# Recognition of a histidine phosphatase by a helical minibinder

The surface covered by the binder ran from a pocket lined with arginines and histidines, across a patch built around an aspartate and a proline, to an acidic loop. It belonged to a histidine phosphatase family protein, and the binder was a helical chain of 64 residues. All complexes described here were modelled, and the binding outcomes were predicted from them rather than measured.

Target sequence: MRELILLRHAEATPHGKEGKDDRERKLTEHGKSEARAAGQWLAEHKVTYDRVLCSPSERTRETAALALGQIEPSYEDSIYDATVGDLYDLLDKHAGDERVVLVGHNPGIEQLVAFLVEGRSEDYRGMPPAGMARLVFDGPLEPGKAKLETFWSPPN

Starting binder: MSVFEEIGDYLEDFLKYLLKQQSAYSKYFRKIGKVENVEEVLEKAKEFLSDEEIRELYESFLNQ

The two are predicted to dock like this:
């Protein structure tokens, strides 16, 4: 039994508000509360994980720090601006890790949920800021073979 | 003023995003057709997408 948690970064300032570099967009104060709520949910449900894969952008770093706390992420450039294929390829390299959290961005993350659970990815729009999908599966990562165990998002 | 003039300095970044993320926006790319570079994305988007559709895509880009 393998587990994958797909976590979208919490609410961040929009592109262009803090400069031209999208990677430097920071969480809003509301976004910080969202990420803390995700962390509280994980702690309350005693969710464990062996590896955290995180986009290097500021908003994903801040989300991981607030939600995942004590574990040092592996920062993976390929998560930033990732397509479904990019994420799939990255996760394939981590087939030896039984419980992975991936912290990243839409549209790639929300499409990956649909791809792994339903075998399709186009037009899926279901991952809100700080939303997470906990997927369970056996063996290699294959389209349509994962079970969506939990979908959680912060209350508003 | 056109939607593309409103986008201004971020236009090239936006077009690169669309080019990379075509599969995520398949309902729009079914209208646009096959594209291989940012200039084609711009030309086809001007021809086949409404201003509202372009604004929807731009909002997604801003909040990725």

The binder's C-terminal residues reached the pocket, its second helix crossed target D81 and P107, and its third helix met target E122 and D123. Each candidate was made from the best design so far, the incumbent, and compared with it.

## The C-terminus and the third helix

The first candidate carried Q64->R at the binder's terminus, where the glutamine had made backbone hydrogen bonds to target H9, R25 and R59. According to the prediction, the substitution made the binder better at holding the target, and it was kept. R64 preserved those bonds, hydrogen-bonded to target H15 and formed salt bridges with D22 and D81. A cation suits such acidic neighbours, but contacts also shifted elsewhere, leaving the cause uncertain.

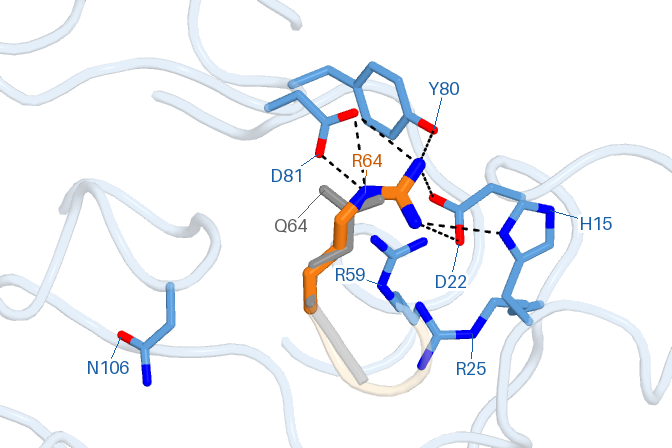
Q64->R, with the old side chain gray, the new one orange, and target residues including H15, D22 and D81 blue. The close-ups each come from a single predicted structure, whose polar contacts are dashed; the discussion ignores those that don't recur across predictions.

R64->Y replaced the arginine that bridged target D22 and D81. With tyrosine in place, the target was predicted to be engaged far worse than by the incumbent. No reliable binding arrangement emerged; perhaps the bulky, rigid ring could not be accommodated.

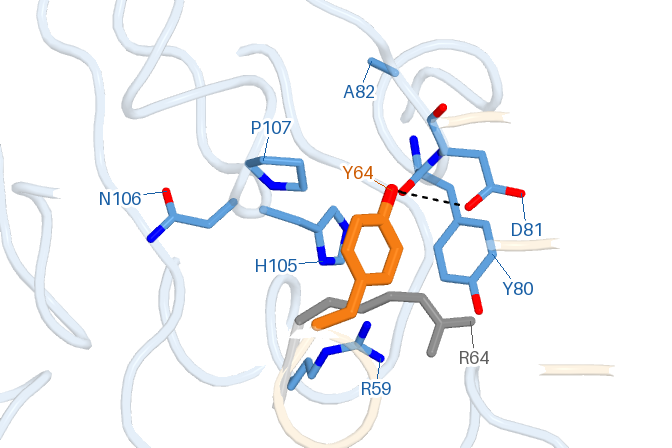
R64->Y beside target R59, Y80 and D81.

In the third helix, R30->H altered a residue paired with target E122. Computed binding afterwards was about the same, and R30 stayed. The histidine found no lasting partner, suggesting that this salt bridge contributed little.

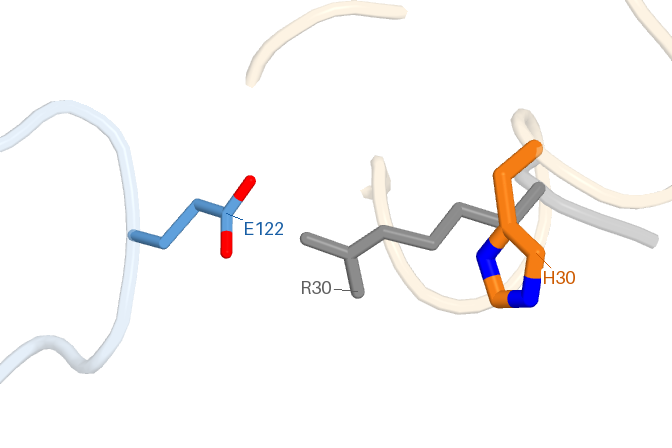
R30->H beside target E122.

R64->P changed the residue whose backbone bonded to target H9, R25 and R59. The prediction made this binder worse at holding the target. Proline's backbone bonded to target R8 and N106 instead, so its constrained ring probably displaced the terminus.

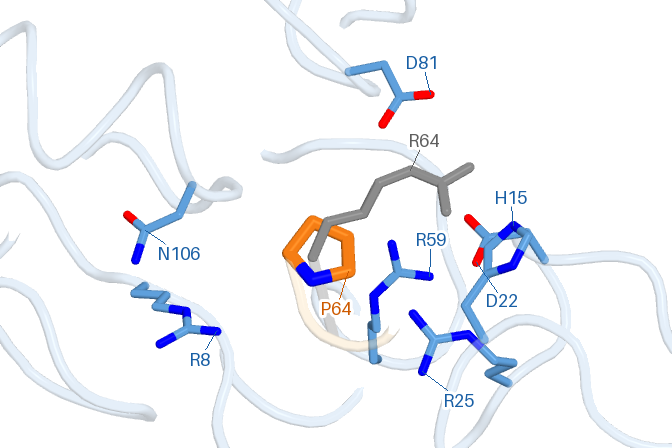
R64->P with target R8, R25, R59 and N106.

R64->A removed the side chain that reached target H15, D22 and D81. With alanine in place, the modelled target was engaged about as well as by the incumbent, which was retained. Backbone bonds to target R25 and R59 survived, and binder D13 settled against target H15. Backbone placement apparently mattered more than the salt bridges, and arginine's advantage over glutamine remained unexplained.

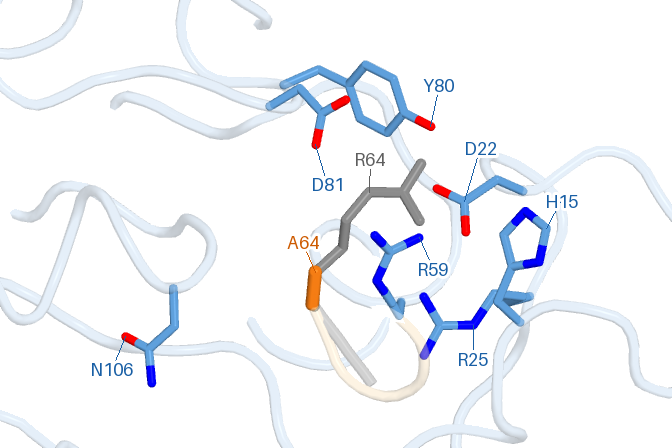
R64->A with target D22, R25, R59 and D81.

## The central patch and its flanks

In the second helix, Q21->H replaced a glutamine that bonded to the backbone of target D81 and A82 and lay against T83 and P107. Predicted binding was far stronger, and this candidate became the incumbent. H21 hydrogen-bonded to the D81 side chain while resting against D81, T83 and P107, and binder K20 took over the D81 salt bridge from R64. The compact, polar ring probably suited the patch by combining bonding with close packing.

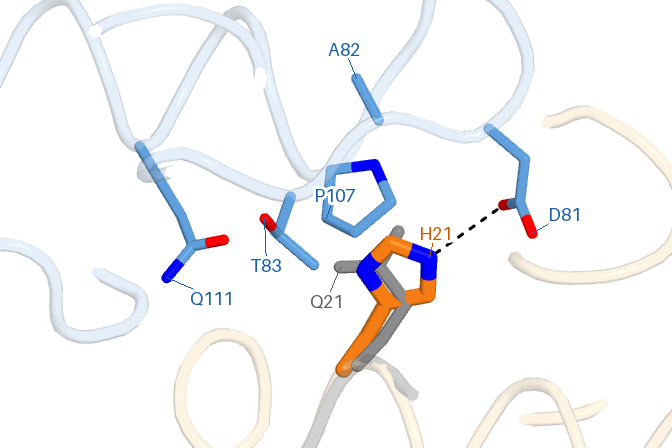
Q21->H with target D81, T83 and P107.

The next candidate combined Y25->R and L62->D. Binder Y25 had rested on target P107, while L62 had lain against target H15 and made backbone bonds to H15 and R25. According to the prediction, the pair left the binder far worse at holding the target. The complex could not be modelled with confidence. Putting charges at two packing contacts was a plausible cause, though neither substitution was tested alone.

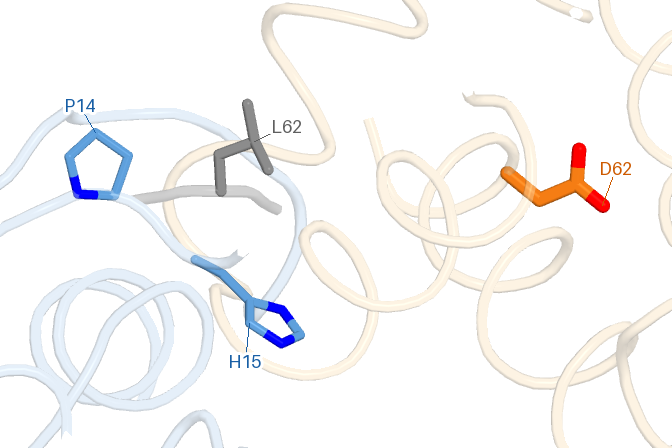
L62->D near target P14 and H15, with the variant laid onto the earlier design's pose.

H21->M exchanged the ring bonded to target D81 for a flexible, nonpolar chain. With methionine in place, predicted engagement was worse than the incumbent's. M21 touched target D81, A82, T83 and P107, but the hydrogen bond and binder K20's salt bridge disappeared. Packing alone seemed insufficient.

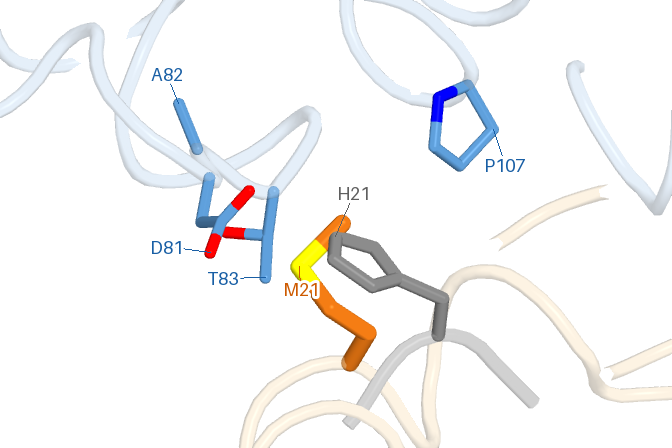
H21->M with target D81, A82, T83 and P107.

K20->L and R64->H together replaced residues salt-bridged to target D81 and D22, respectively. Binding was expected to be weaker. L20 lay against target D81 and T83, and H64 kept the terminal backbone bonds and hydrogen-bonded to D81, while binder H21 lost its own bond to that aspartate. Disruption around D81 may have been responsible, but the two effects could not be separated.

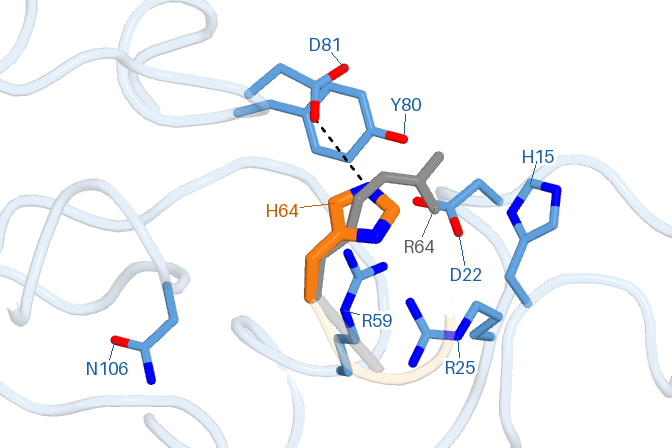
R64->H with target H15, D22 and D81.

H21->T shortened the side chain spanning target D81, T83 and P107. In the prediction, it made the binder much worse at holding the target. Threonine touched only P107, apparently too short to reach D81, and binder K20 lost its salt bridge.

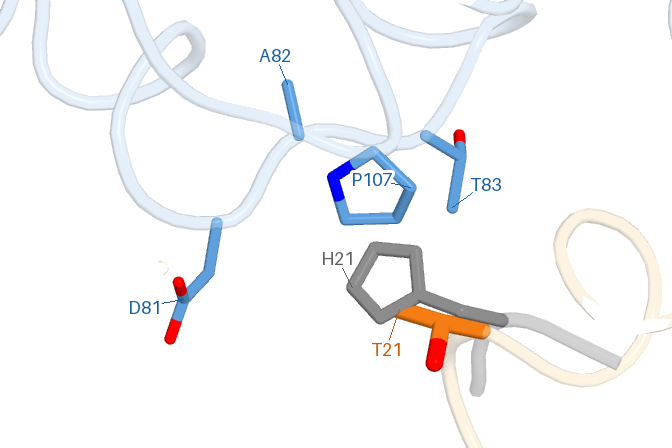
H21->T with target D81, T83 and P107.

H21->W put a larger ring where histidine had bonded to target D81. With tryptophan in place, computed engagement fell far below the incumbent's. The indole contacted target A82, T83, P107 and G108 but not D81, and binder K20's bridge was again lost. Extra surface seemingly could not replace the polar contacts.

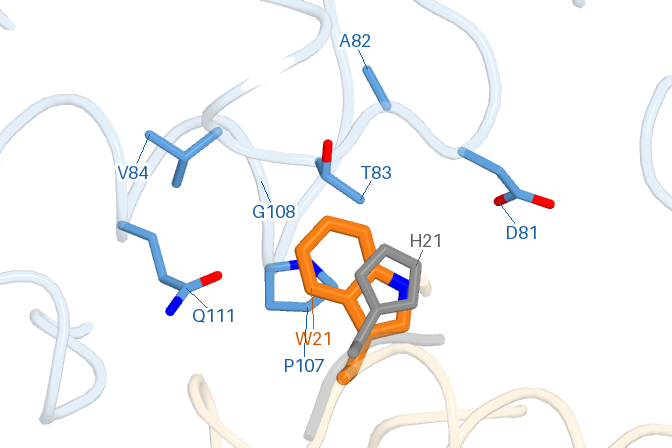
W21 from H21->W with target D81, A82, T83, P107 and G108.

S23->N changed a binder serine hydrogen-bonded to target Q111. Predicted binding was essentially unchanged, and the incumbent stood. N23 bonded to Q111 through its backbone, which may have been an even exchange.

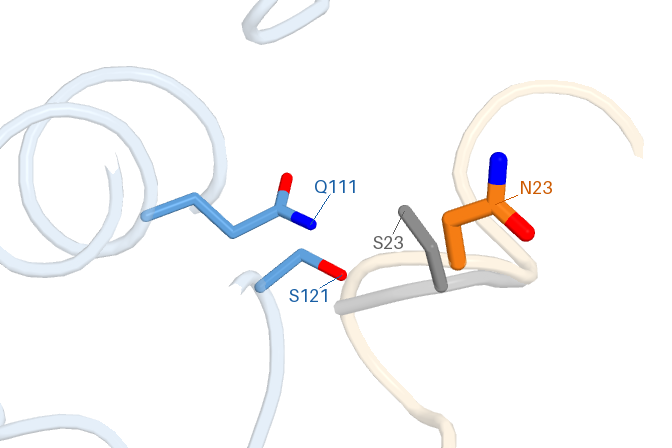
S23->N with target Q111 and S121.

H21->Q and S23->F replaced the hydrogen-bond partners of target D81 and Q111. According to the prediction, they made the binder far worse at holding the target. Glutamine returned to the backbone of target D81 and A82, and phenylalanine only grazed Q111. Reversing the earlier histidine gain could account for the loss, although F23 may have contributed.

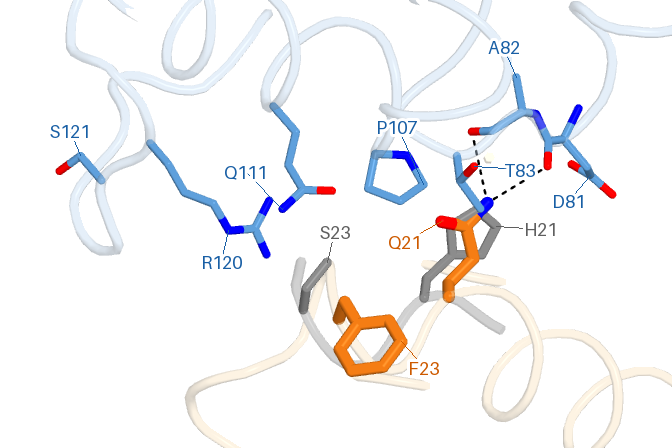
H21->Q and S23->F with target D81, A82, P107 and Q111.

H21->V came with N63->E; the histidine had contacted target D81, T83 and P107, and the asparagine's backbone had bonded to target R8. With both in place, the target was predicted to be engaged far worse than by the incumbent. E63 kept the backbone bond, whereas V21 reached only P107. That pointed towards the valine without isolating it.

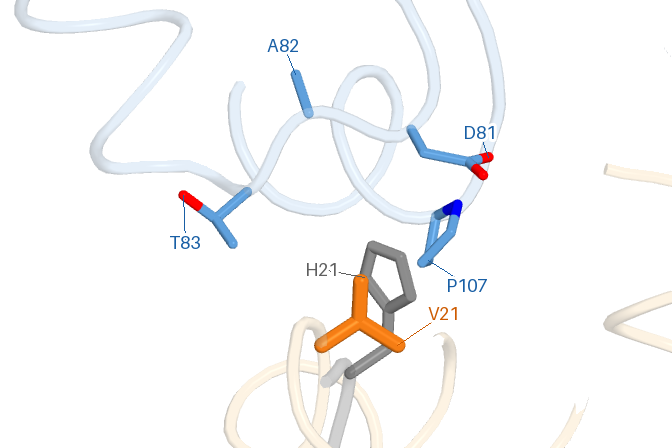
H21->V with target D81, T83 and P107.

## The second and third helices

Y10->L and S27's introduction by K27->S altered opposite edges of the interface. Binder Y10 had covered target H15 and G16, while K27 had no persistent contact. Predicted binding was stronger, and both substitutions were carried forward. L10 still touched H15, while S27 hydrogen-bonded to target D123 through both side chain and backbone. Binder S26 gained a bond to the D123 backbone, and the backbone of binder A24 gained one to target R125. A small hydroxyl side chain may have let the acidic loop settle closer, but neither substitution could be credited alone.

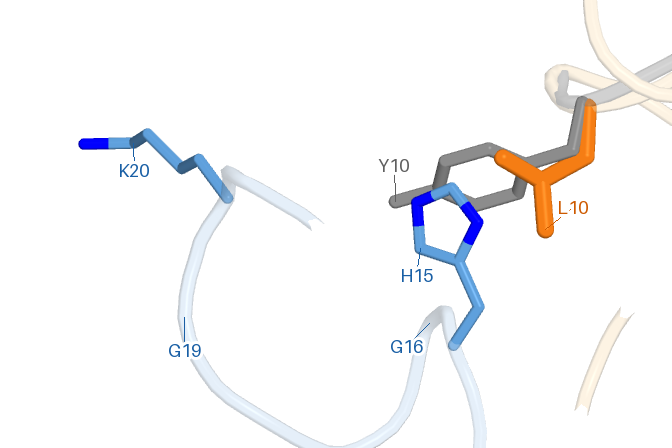
Y10->L with target H15 and G16.

H21->K placed a flexible cation where the ring had met target D81, T83 and P107. The prediction made this binder far worse at holding the target. Lysine formed a salt bridge with D81 and bonded to the backbone of D81 and A82, but lost the ring's packing. Complementary charge was apparently no substitute for shape.

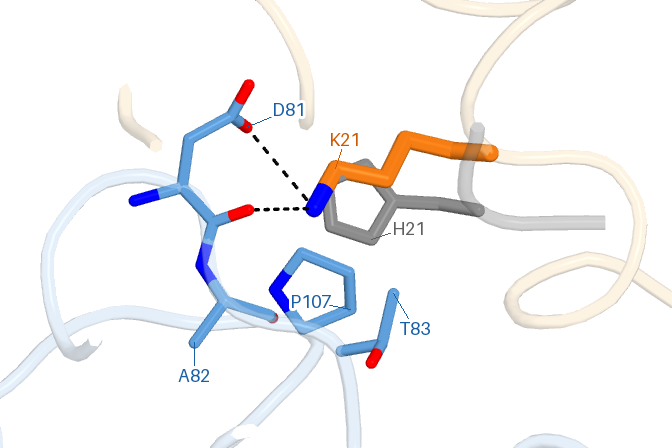
H21->K with target D81, A82, T83 and P107.

## The interface as a whole

The best design carried Y10->L, Q21->H, K27->S and Q64->R. Its interface was modelled with confidence, and its predicted binding was far stronger than the starting binder's.

Final binder: MSVFEEIGDLLEDFLKYLLKHQSAYSSYFRKIGKVENVEEVLEKAKEFLSDEEIRELYESFLNR

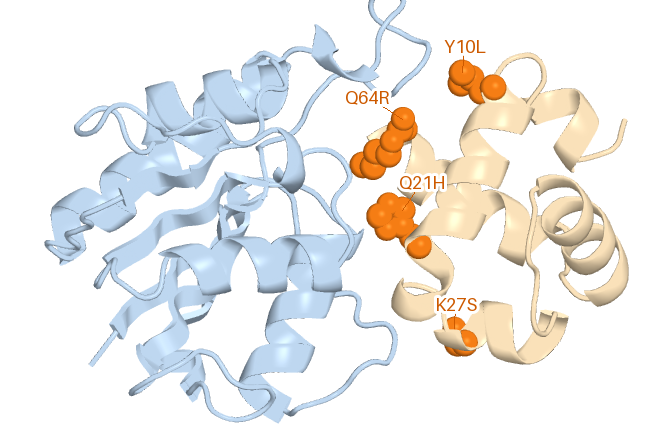
The final complex, with the target pale blue, the binder pale orange and the side chains that differ from the start as orange spheres.

Above all, the predictions favored histidine at binder position 21, bonding to target D81 while packing against T83 and P107, with binder K20 alongside to pair with the aspartate. Every smaller, larger, nonpolar or cationic replacement tried there fared worse. At position 64 they favored a backbone seated against target R25 and R59, with arginine or alanine serving about equally and tyrosine and proline best avoided.

At the edges, they favored binder L10 against target H15 together with a small, polar S27 beside target D123, and disfavored charging the packing residues Y25 and L62 of the binder at once. Binder positions 23 and 30 tolerated the single polar substitutions tried.